Supplementary note: substitutions in an antibody Fv directed at a Bacteroidota anti-sigma factor antagonist

The antibody covered a face of the target built from three helices and the loops beside them. Leucines, isoleucines, a valine and a phenylalanine gave this surface its greasy patches. Lysines and arginines lay around them, with a few acidic and polar side chains. The target was an anti-sigma factor antagonist from an unclassified Bacteroidota, possibly one domain of a longer protein. All structures and binding effects described here were computed from models, and none has been tested at the bench. Residues are numbered sequentially along each chain shown; HC and LC mark the antibody's heavy and light chains.

Target: MEIKTEKRDSVVILSVSGRIDVNISTQLEKEVVSNIESNNINIIVDCTNLDYISSSGLRVLLLGLKKTTALKGNFILCNLNKNIAEIFDISGFTSIFKICENVEQAINSLG

Starting design: VH: EVQLVQSGAEVKKPGASVKVSCKASGYKFTLFETHWVRQAPGQGLEWMGRIEPKYGETNYAQKFQGRVTMTRDTSISTAYMELSRLRSDDTAVYYCARQLLMYWGQGTLVTVSS VL: QSVLTQPPSVSEAPRQRVTISCSGSSSFIILDLAHWYQQLPGKAPKLLIYYDTFRSAGVSDRFSGSKSGTSASLAISGLQSEDEADYYCAAQESKSGDPVFGGGTKLTVL

This is the structural model for those sequences.
């Protein structure tokens, strides 16, 4: 329920919802890694229904960015509410992640 | 301005408990974990645990399981760390720090002596 | 025994460059997303570098982080007497996400 995966052509959309606490972070990591290992190296994280993300969850997002970048792929975040945007801003994510308004903008940015 | 202001120094006897407070200002307290880290005199930093403030969920370092309790009062943006059954090697400066340990309180010296 | 190993001390002359290493145990799979803290005497730690290479706001570009394999490094160029401090690396344990600290490195500017 917290993580849903949708494949769209050459892009995987991970929809995260509710709370990404320490326990759910393990599930998120598995989903990110399994997609990358299956050569899905363009990943969009849709945060539309995301209410909270822990330090462990933030680490998983950074791991996804590092792994996709190493494979010349992309790791894009989108649909941040004001609270999540504040967490990402203070965590330094706005300077290192590509952040789009929505999924369609993120897809279009891949060109 | 982000600030974490901790309660004052304490002197305790072995076997007692201590409760240190950490008042946050300059950010939405309910969005960020509060972490507790201690440092014995002349020693390195030792992570004790964290509390998620909205729902009060905690994770403690194994060394402190059973002796530490972390709580918070969201109405006054304050986190608490209580360490029980104190012994002399619990003498340390205790810090609170915000998520990612980017901002730290000033530290609270707890001295445990007979 | 810290999971993260740092030299206990380093020293270097003013205006020179020093590097402080931080390495994980080979028996663990540790993600090398290292943070670096400066602790001036009597002060709380201050975050300098996060996620291996990103500099915290307001931190001089004389401070830089890098990673090679399972080892992270903090470099300080143009050493000044004000850089004398203890320096700690930190990472997150891969299973729990718990912060772990290195043992610290005392920097002396001679």
């Amino acid at each position: 329920m917290e993580i849903k995966t949708e494949k769209r052509d050459s892009v995987v959309i991970l929809s995260v919802s509710g709370r990404i606490d320490v326990n759910i972070s393990t599930q998120l990591e598995k989903e990110v890694v399994s997609n990358i290992e299956s050569n899905n190296i363009n990943i969009i994280v849709d945060c539309t229904n995301l209410d909270y993300i822990s330090s462990s969850g933030l680490r998983v997002l950074l791991l996804g960015l590092k792994k996709t970048t190493a494979l010349k792929g992309n790791f894009i975040l989108c649909n941040l509410n004001k609270n999540i945007a504040e967490i990402f801003d203070i965590s330094g994510f706005t300077s290192i992640f590509k952040i789009c308004e929505n999924v369609e903008q993120a897809i279009n940015s891949l060109g | 301005e982000v600030q974490l202001v901790q309660s004052g120094a304490e002197v305790k006897k072995p076997g007692a408990s201590v409760k240190v407070s950490c008042k946050a200002s300059g950010y939405k307290f309910t969005l960020f974990e509060t972490h507790w880290v201690r440092q014995a005199p002349g020693q390195g930093l030792e992570w004790m645990g964290r509390i998620e403030p909205k729902y009060g969920e905690t994770n403690y370092a194994q060394k402190f399981q059973g002796r530490v309790t972390m709580t918070r009062d969201t109405s006054i943006s304050t986190a608490y760390m209580e360490l029980s059954r104190l012994r002399s090697d619990d003498t340390a400066v205790y810090y609170c720090a915000r998520q990612l340990l980017m901002y730290w309180g000033q530290g609270t010296l707890v001295t445990v002596s007979s | 025994q810290s999971v993260l190993t740092q030299p206990p001390s380093v020293s270097e002359a003013p205006r020179q460059r020093v590097t402080i290493s931080c390495s994980g145990s080979s028996s663990f799979i540790i993600l090398d997303l290292a943070h670096w803290y400066q602790q001036l005497p009597g002060k709380a730690p201050k975050l300098l570098i996060y996620y291996d290479t990103f500099r915290s706001a307001g931190v001089s570009d004389r401070f830089s982080g890098s990673k090679s394999g399972t080892s992270a490094s903090l470099a300080i160029s143009g050493l000044q007497s004000e850089d004398e401090a203890d320096y700690y690396c930190a990472a997150q344990e891969s299973k729990s996400g718990d912060p772990v600290f290195g043992g610290g490195t005392k920097l002396t500017v001679l």

The first variant carried HC E33→T/L100→S and LC L33→M/D52→Q. In the starting design, HC E33 (CDR-H1) hydrogen-bonded to the side chain and backbone of target S55, and HC L100 (CDR-H3) lay against S91. LC L33 (CDR-L1) covered R59, L62 and K66, while LC D52 (CDR-L2) formed a salt bridge with K66. The variant was predicted to bind far worse, and the starting design remained the incumbent. The model did not place the variant reliably, so its new contacts cannot be read. Loss of acidic and greasy side chains may have contributed, but the four effects cannot be separated.

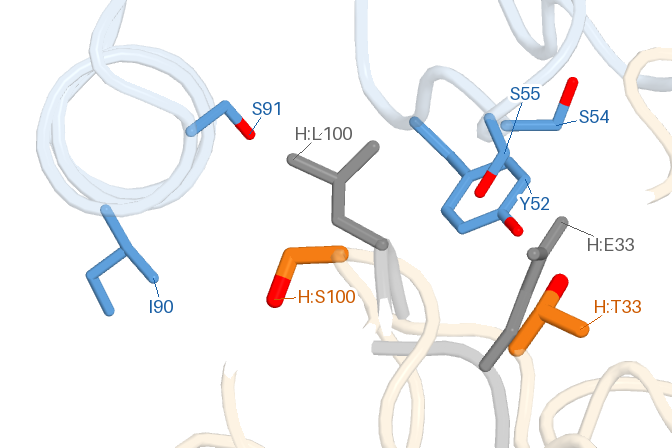
HC L100→S and E33→T near target Y52, S54, S55, I90 and S91, with the variant laid onto the earlier pose (old side chains gray, new ones orange, target residues blue). Only one of the repeated predictions is pictured each time, with dashes for its possible hydrogen bonds; the discussion ignores those that don't recur across predictions.

The next variant changed the light chain alone: D32→T/L33→A in CDR-L1 and Y51→D/F54→Y in CDR-L2. D32 had only a marginal contact with target K66. L33 covered R59, L62 and K66, Y51 lay against L62 and F93, and F54 met I96. This variant was predicted to bind worse and was dropped. Its placement was again unreliable. Shrinking L33 and putting a charge at Y51 would both be expected to weaken a greasy contact, though neither was tested alone.

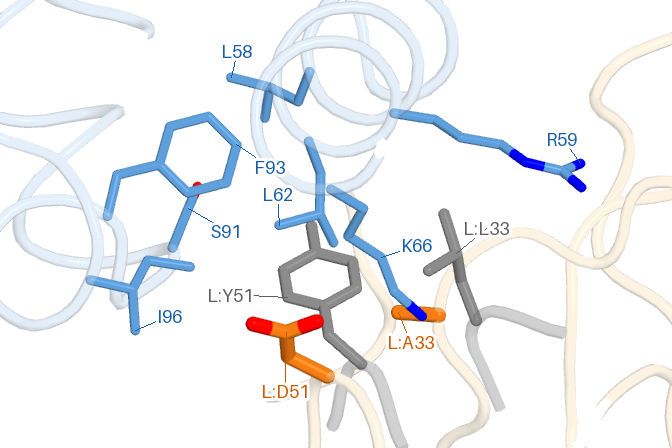
LC Y51→D and L33→A near target L58, R59, L62, K66, S91, F93 and I96, with the variant laid onto the earlier pose.

HC K28→R (CDR-H1) was then paired with LC I29→T (CDR-L1). K28 had hydrogen-bonded to target N83; I29 had no steady contact. The pair was predicted to bind better and became the incumbent. R28 kept the bond to N83 and added a salt bridge with E86, a plausible source of the gain, whereas T29 still touched nothing steadily.

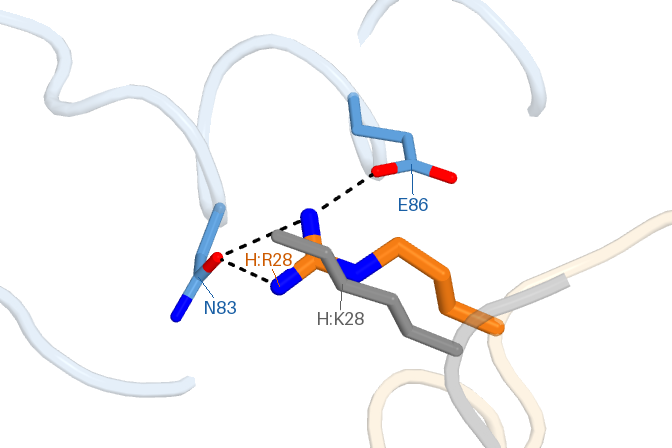
HC K28→R near target N83 and E86.

HC E52→R/E57→A, both in CDR-H2, were combined with LC S94→K in CDR-L3. E52 had rested on target Y52. E57 had paired with R19, although it also sat near the like-charged D21, and S94 only grazed R59. The variant was predicted to bind far worse, leaving the incumbent in place. No dependable placement was obtained. Removing acids and adding bases near R19 and R59 probably invited repulsion, but the shares are unknown.

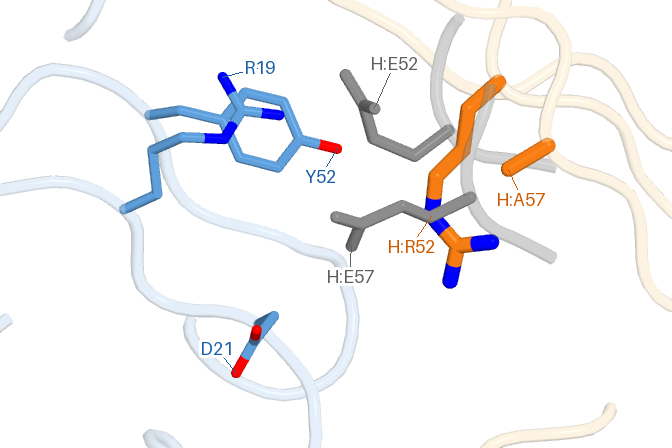
HC E57→A and E52→R near target R19, D21 and Y52.

Another trio comprised HC Y55→R (CDR-H2), HC Q99→M (CDR-H3) and LC F54→Y (CDR-L2). Y55 had lain against target R19, Q99 had made slight contact with S55 and L58, and F54 had met I96. The combination was predicted to bind better and was carried forward. M99 now rested on S54, S55 and L58, Y54 kept I96, and the unchanged HC E52 gained a salt bridge with R19. R55 still touched R19 despite their like charges. The greasier M99 may have helped, though the trio does not prove it.

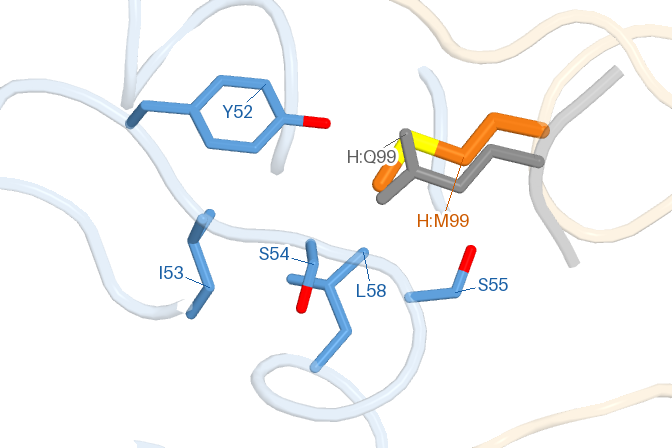
HC Q99→M near target Y52, I53, S54, S55 and L58.

LC L31→N/A34→F altered two CDR-L1 positions that had no steady target contact. This variant, too, was predicted to bind better, and it replaced the incumbent. N31 hydrogen-bonded to target K67, lay against L63 and used its backbone to bond R59; F34 remained without contact. LC Y51 shifted, losing I96 and a bond to the backbone of S91 but gaining R59 and a backbone bond to K66. LC T53 also bonded K66, while HC L100 lost S55. A polar side chain at position 31 plausibly suited K67 better than leucine did.

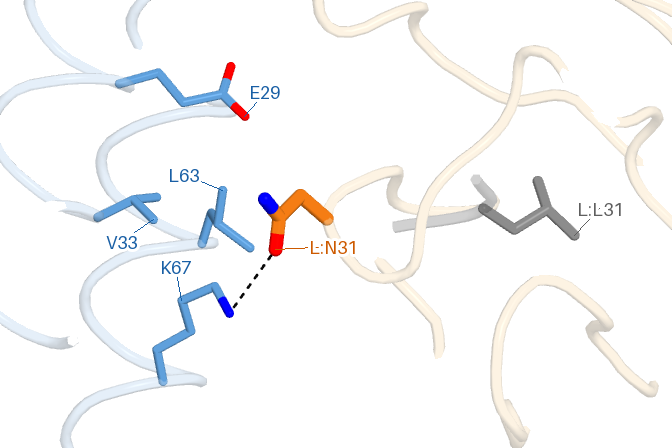
LC L31→N near target E29, V33, L63 and K67, with the old binder laid onto the new pose.

HC E52→G (CDR-H2) was tried with LC S94→K (CDR-L3). E52 held its salt bridge with target R19 and lay against Y52; S94 was only marginally near T26, E29 and R59. The prediction was worse binding, so the incumbent stood. G52 made no steady contact, whereas K94 formed a salt bridge with E29. HC L100 regained S55, but LC L33 lost R59. Losing the acid opposite R19 may have outweighed the new charge pair.

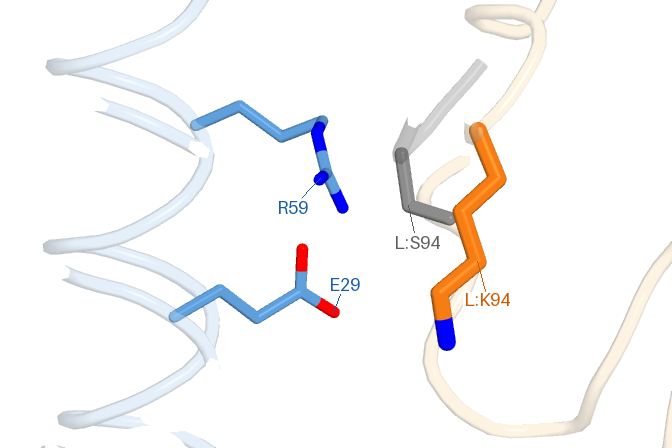
LC S94→K near target E29 and R59.

HC R28→G (CDR-H1) accompanied LC K95→N (CDR-L3). R28 bonded target N83 and paired with E86, while K95 had faint contacts with V22 and T26. Predicted binding was about the same, and the incumbent was retained. G28 bonded E86 through its backbone, N95 stayed only marginally near V22, and LC Y50 came to rest on F93. The backbone bond may have partly made up for the lost side chain.

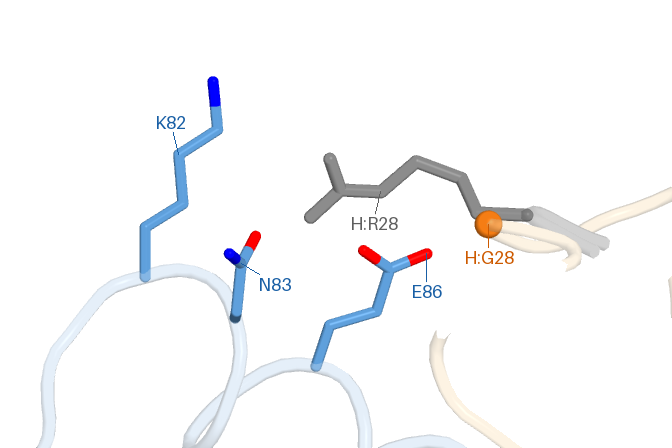
HC R28→G near target K82, N83 and E86.

LC S94→A was tested alone. The serine still made no more than slight contact with target T26, E29 and R59. Predicted binding was essentially unchanged, and the variant was not adopted. A94 had no steady contact, consistent with the serine contributing little.

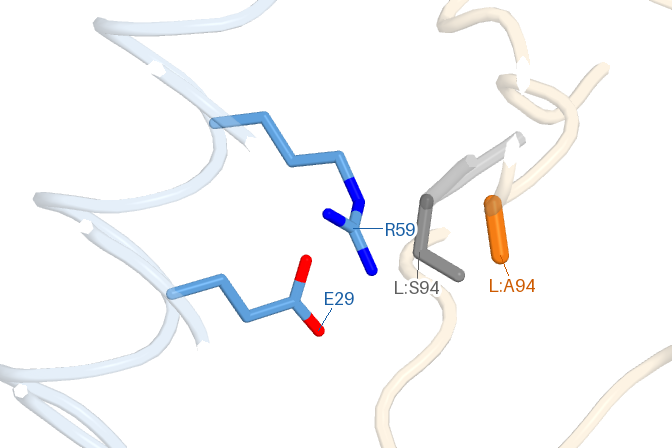
LC S94→A near target E29 and R59.

LC D52→Q (CDR-L2) was another single substitution. By this stage D52 had only a slight contact with target K66. The variant was predicted to bind worse and was set aside. Q52 rested on K66, yet LC Y51 lost its backbone bond to that lysine. Glutamine has no negative charge to offer K66, which may explain the loss.

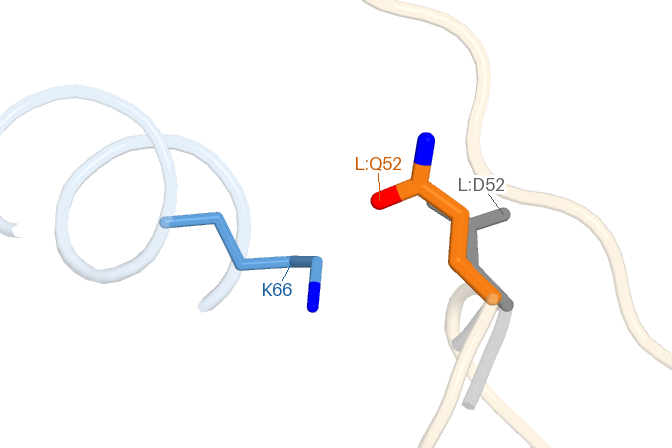
LC D52→Q near target K66.

LC T53→D, next to it in CDR-L2, was also tested alone. T53 had hydrogen-bonded to target K66. The substitution was predicted to bind better and entered the incumbent. D53 formed a salt bridge with K66, LC Y54 also came to rest on K66, and HC L100 gained F93. Opposite charge is the likely reason.

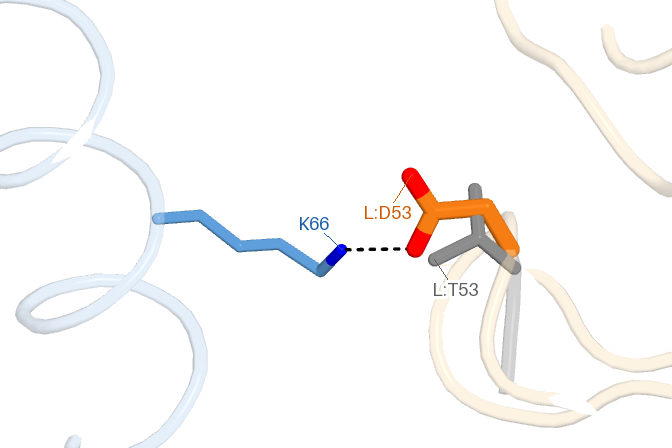
LC T53→D near target K66.

LC I30→D (CDR-L1) and LC S56→R (CDR-L2) were introduced together. Neither original residue touched the target steadily. Predicted binding was about equal, so the incumbent was kept. Neither new residue made steady contact, which fits the flat result.

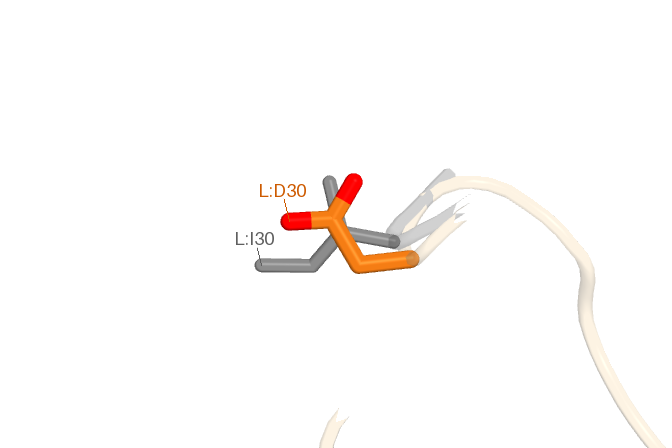
LC I30→D, with no target residue close enough to be drawn.

HC R55→I (CDR-H2) was joined to LC D53→M (CDR-L2). R55 lay against the like-charged target R19, and D53 held its salt bridge with K66. The pair was predicted to bind far worse and was rejected. I55 still rested on R19, but M53 had no steady contact. LC L33 lost R59 and K66, and LC Y51 lost its backbone bond to K66. Losing the acid at position 53 is a plausible cause, though the pair leaves the share of position 55 open.

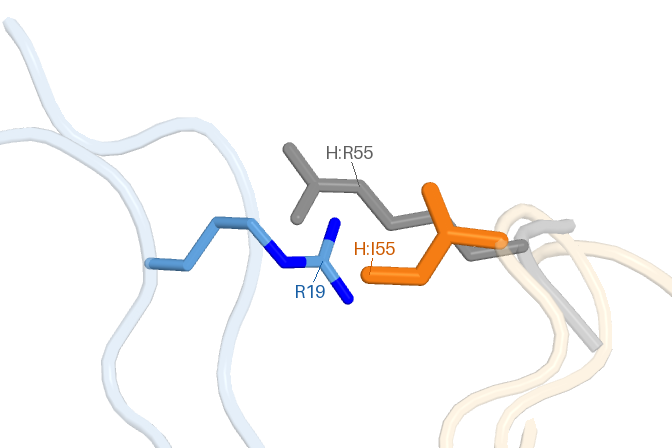
HC R55→I near target R19.

LC E93→D/S96→T made two conservative changes in CDR-L3. E93 had no steady contact in the incumbent, and S96 only grazed target V22. The variant was predicted to bind about as well and was not carried forward. D93 stayed without contact and T96 still only grazed V22, in keeping with such small changes.

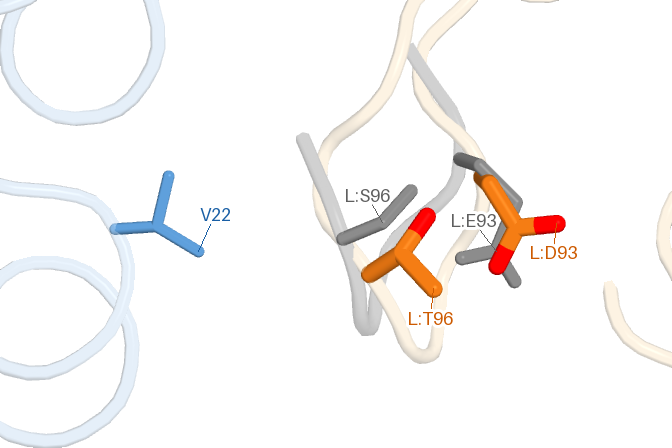
LC S96→T and E93→D near target V22.

Four heavy-chain substitutions came together: T30→I (CDR-H1), P53→T/K54→E (CDR-H2) and M102→D (CDR-H3). The first three original residues had no steady contact, and M102 barely reached target S91. The variant was predicted to bind better and became the incumbent. E54 formed a salt bridge with R19, while I30, T53 and D102 made no steady contact. Replacing a base with an acid near R19 probably helped, but the other three changes were not separated from it.

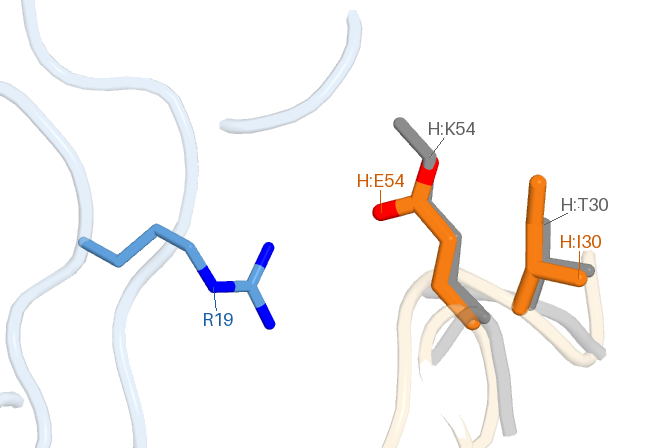
HC K54→E and T30→I near target R19.

This incumbent was the best design overall, predicted to bind far better than the starting design.

Final design: VH: EVQLVQSGAEVKKPGASVKVSCKASGYRFILFETHWVRQAPGQGLEWMGRIETERGETNYAQKFQGRVTMTRDTSISTAYMELSRLRSDDTAVYYCARMLLDYWGQGTLVTVSS VL: QSVLTQPPSVSEAPRQRVTISCSGSSSFTINDLFHWYQQLPGKAPKLLIYYDDYRSAGVSDRFSGSKSGTSASLAISGLQSEDEADYYCAAQESKSGDPVFGGGTKLTVL

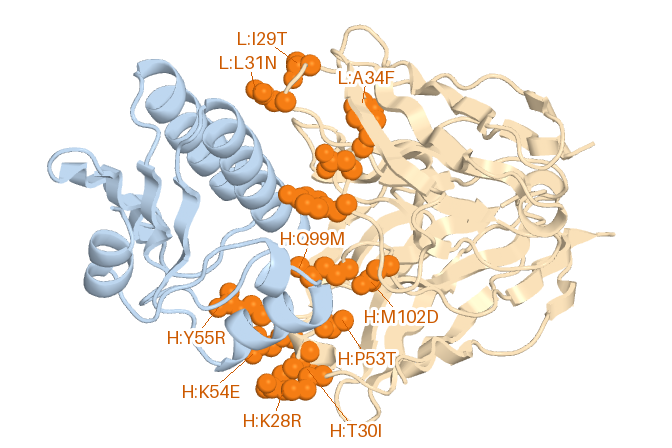
The whole final complex, with the target pale blue, the binder pale orange, and side chains that differ from the start shown as orange spheres.

For this target, the predictions favor acidic side chains facing its basic residues. The clearest evidence is at LC 52 and 53, near target K66: aspartate was better than glutamine at the first and than threonine at the second, each tested alone. Around R19, HC E52 and E54 formed salt bridges in the final model. Variants without E52 fared worse, and the one that gained E54 fared better, always alongside other changes.

The greasy patches appear to want fitted, mostly nonpolar side chains. HC M99 and L100 met L58, and LC L33 and Y51 met L62; variants that altered L33 did poorly, but only in combinations. LC N31 suited the more polar edge near K67. HC E33, bonded to S55, seems worth keeping, with the same reservation.

The predictions advise against removing acids near R19 or K66, or trusting one new salt bridge to repair a lost one. HC R28 looked useful but not essential, since glycine there, in a pair, cost little. HC R55 remains unexplained, given its like charge to R19. LC positions 30, 56, 93 and 96 offered little leverage in the changes tried.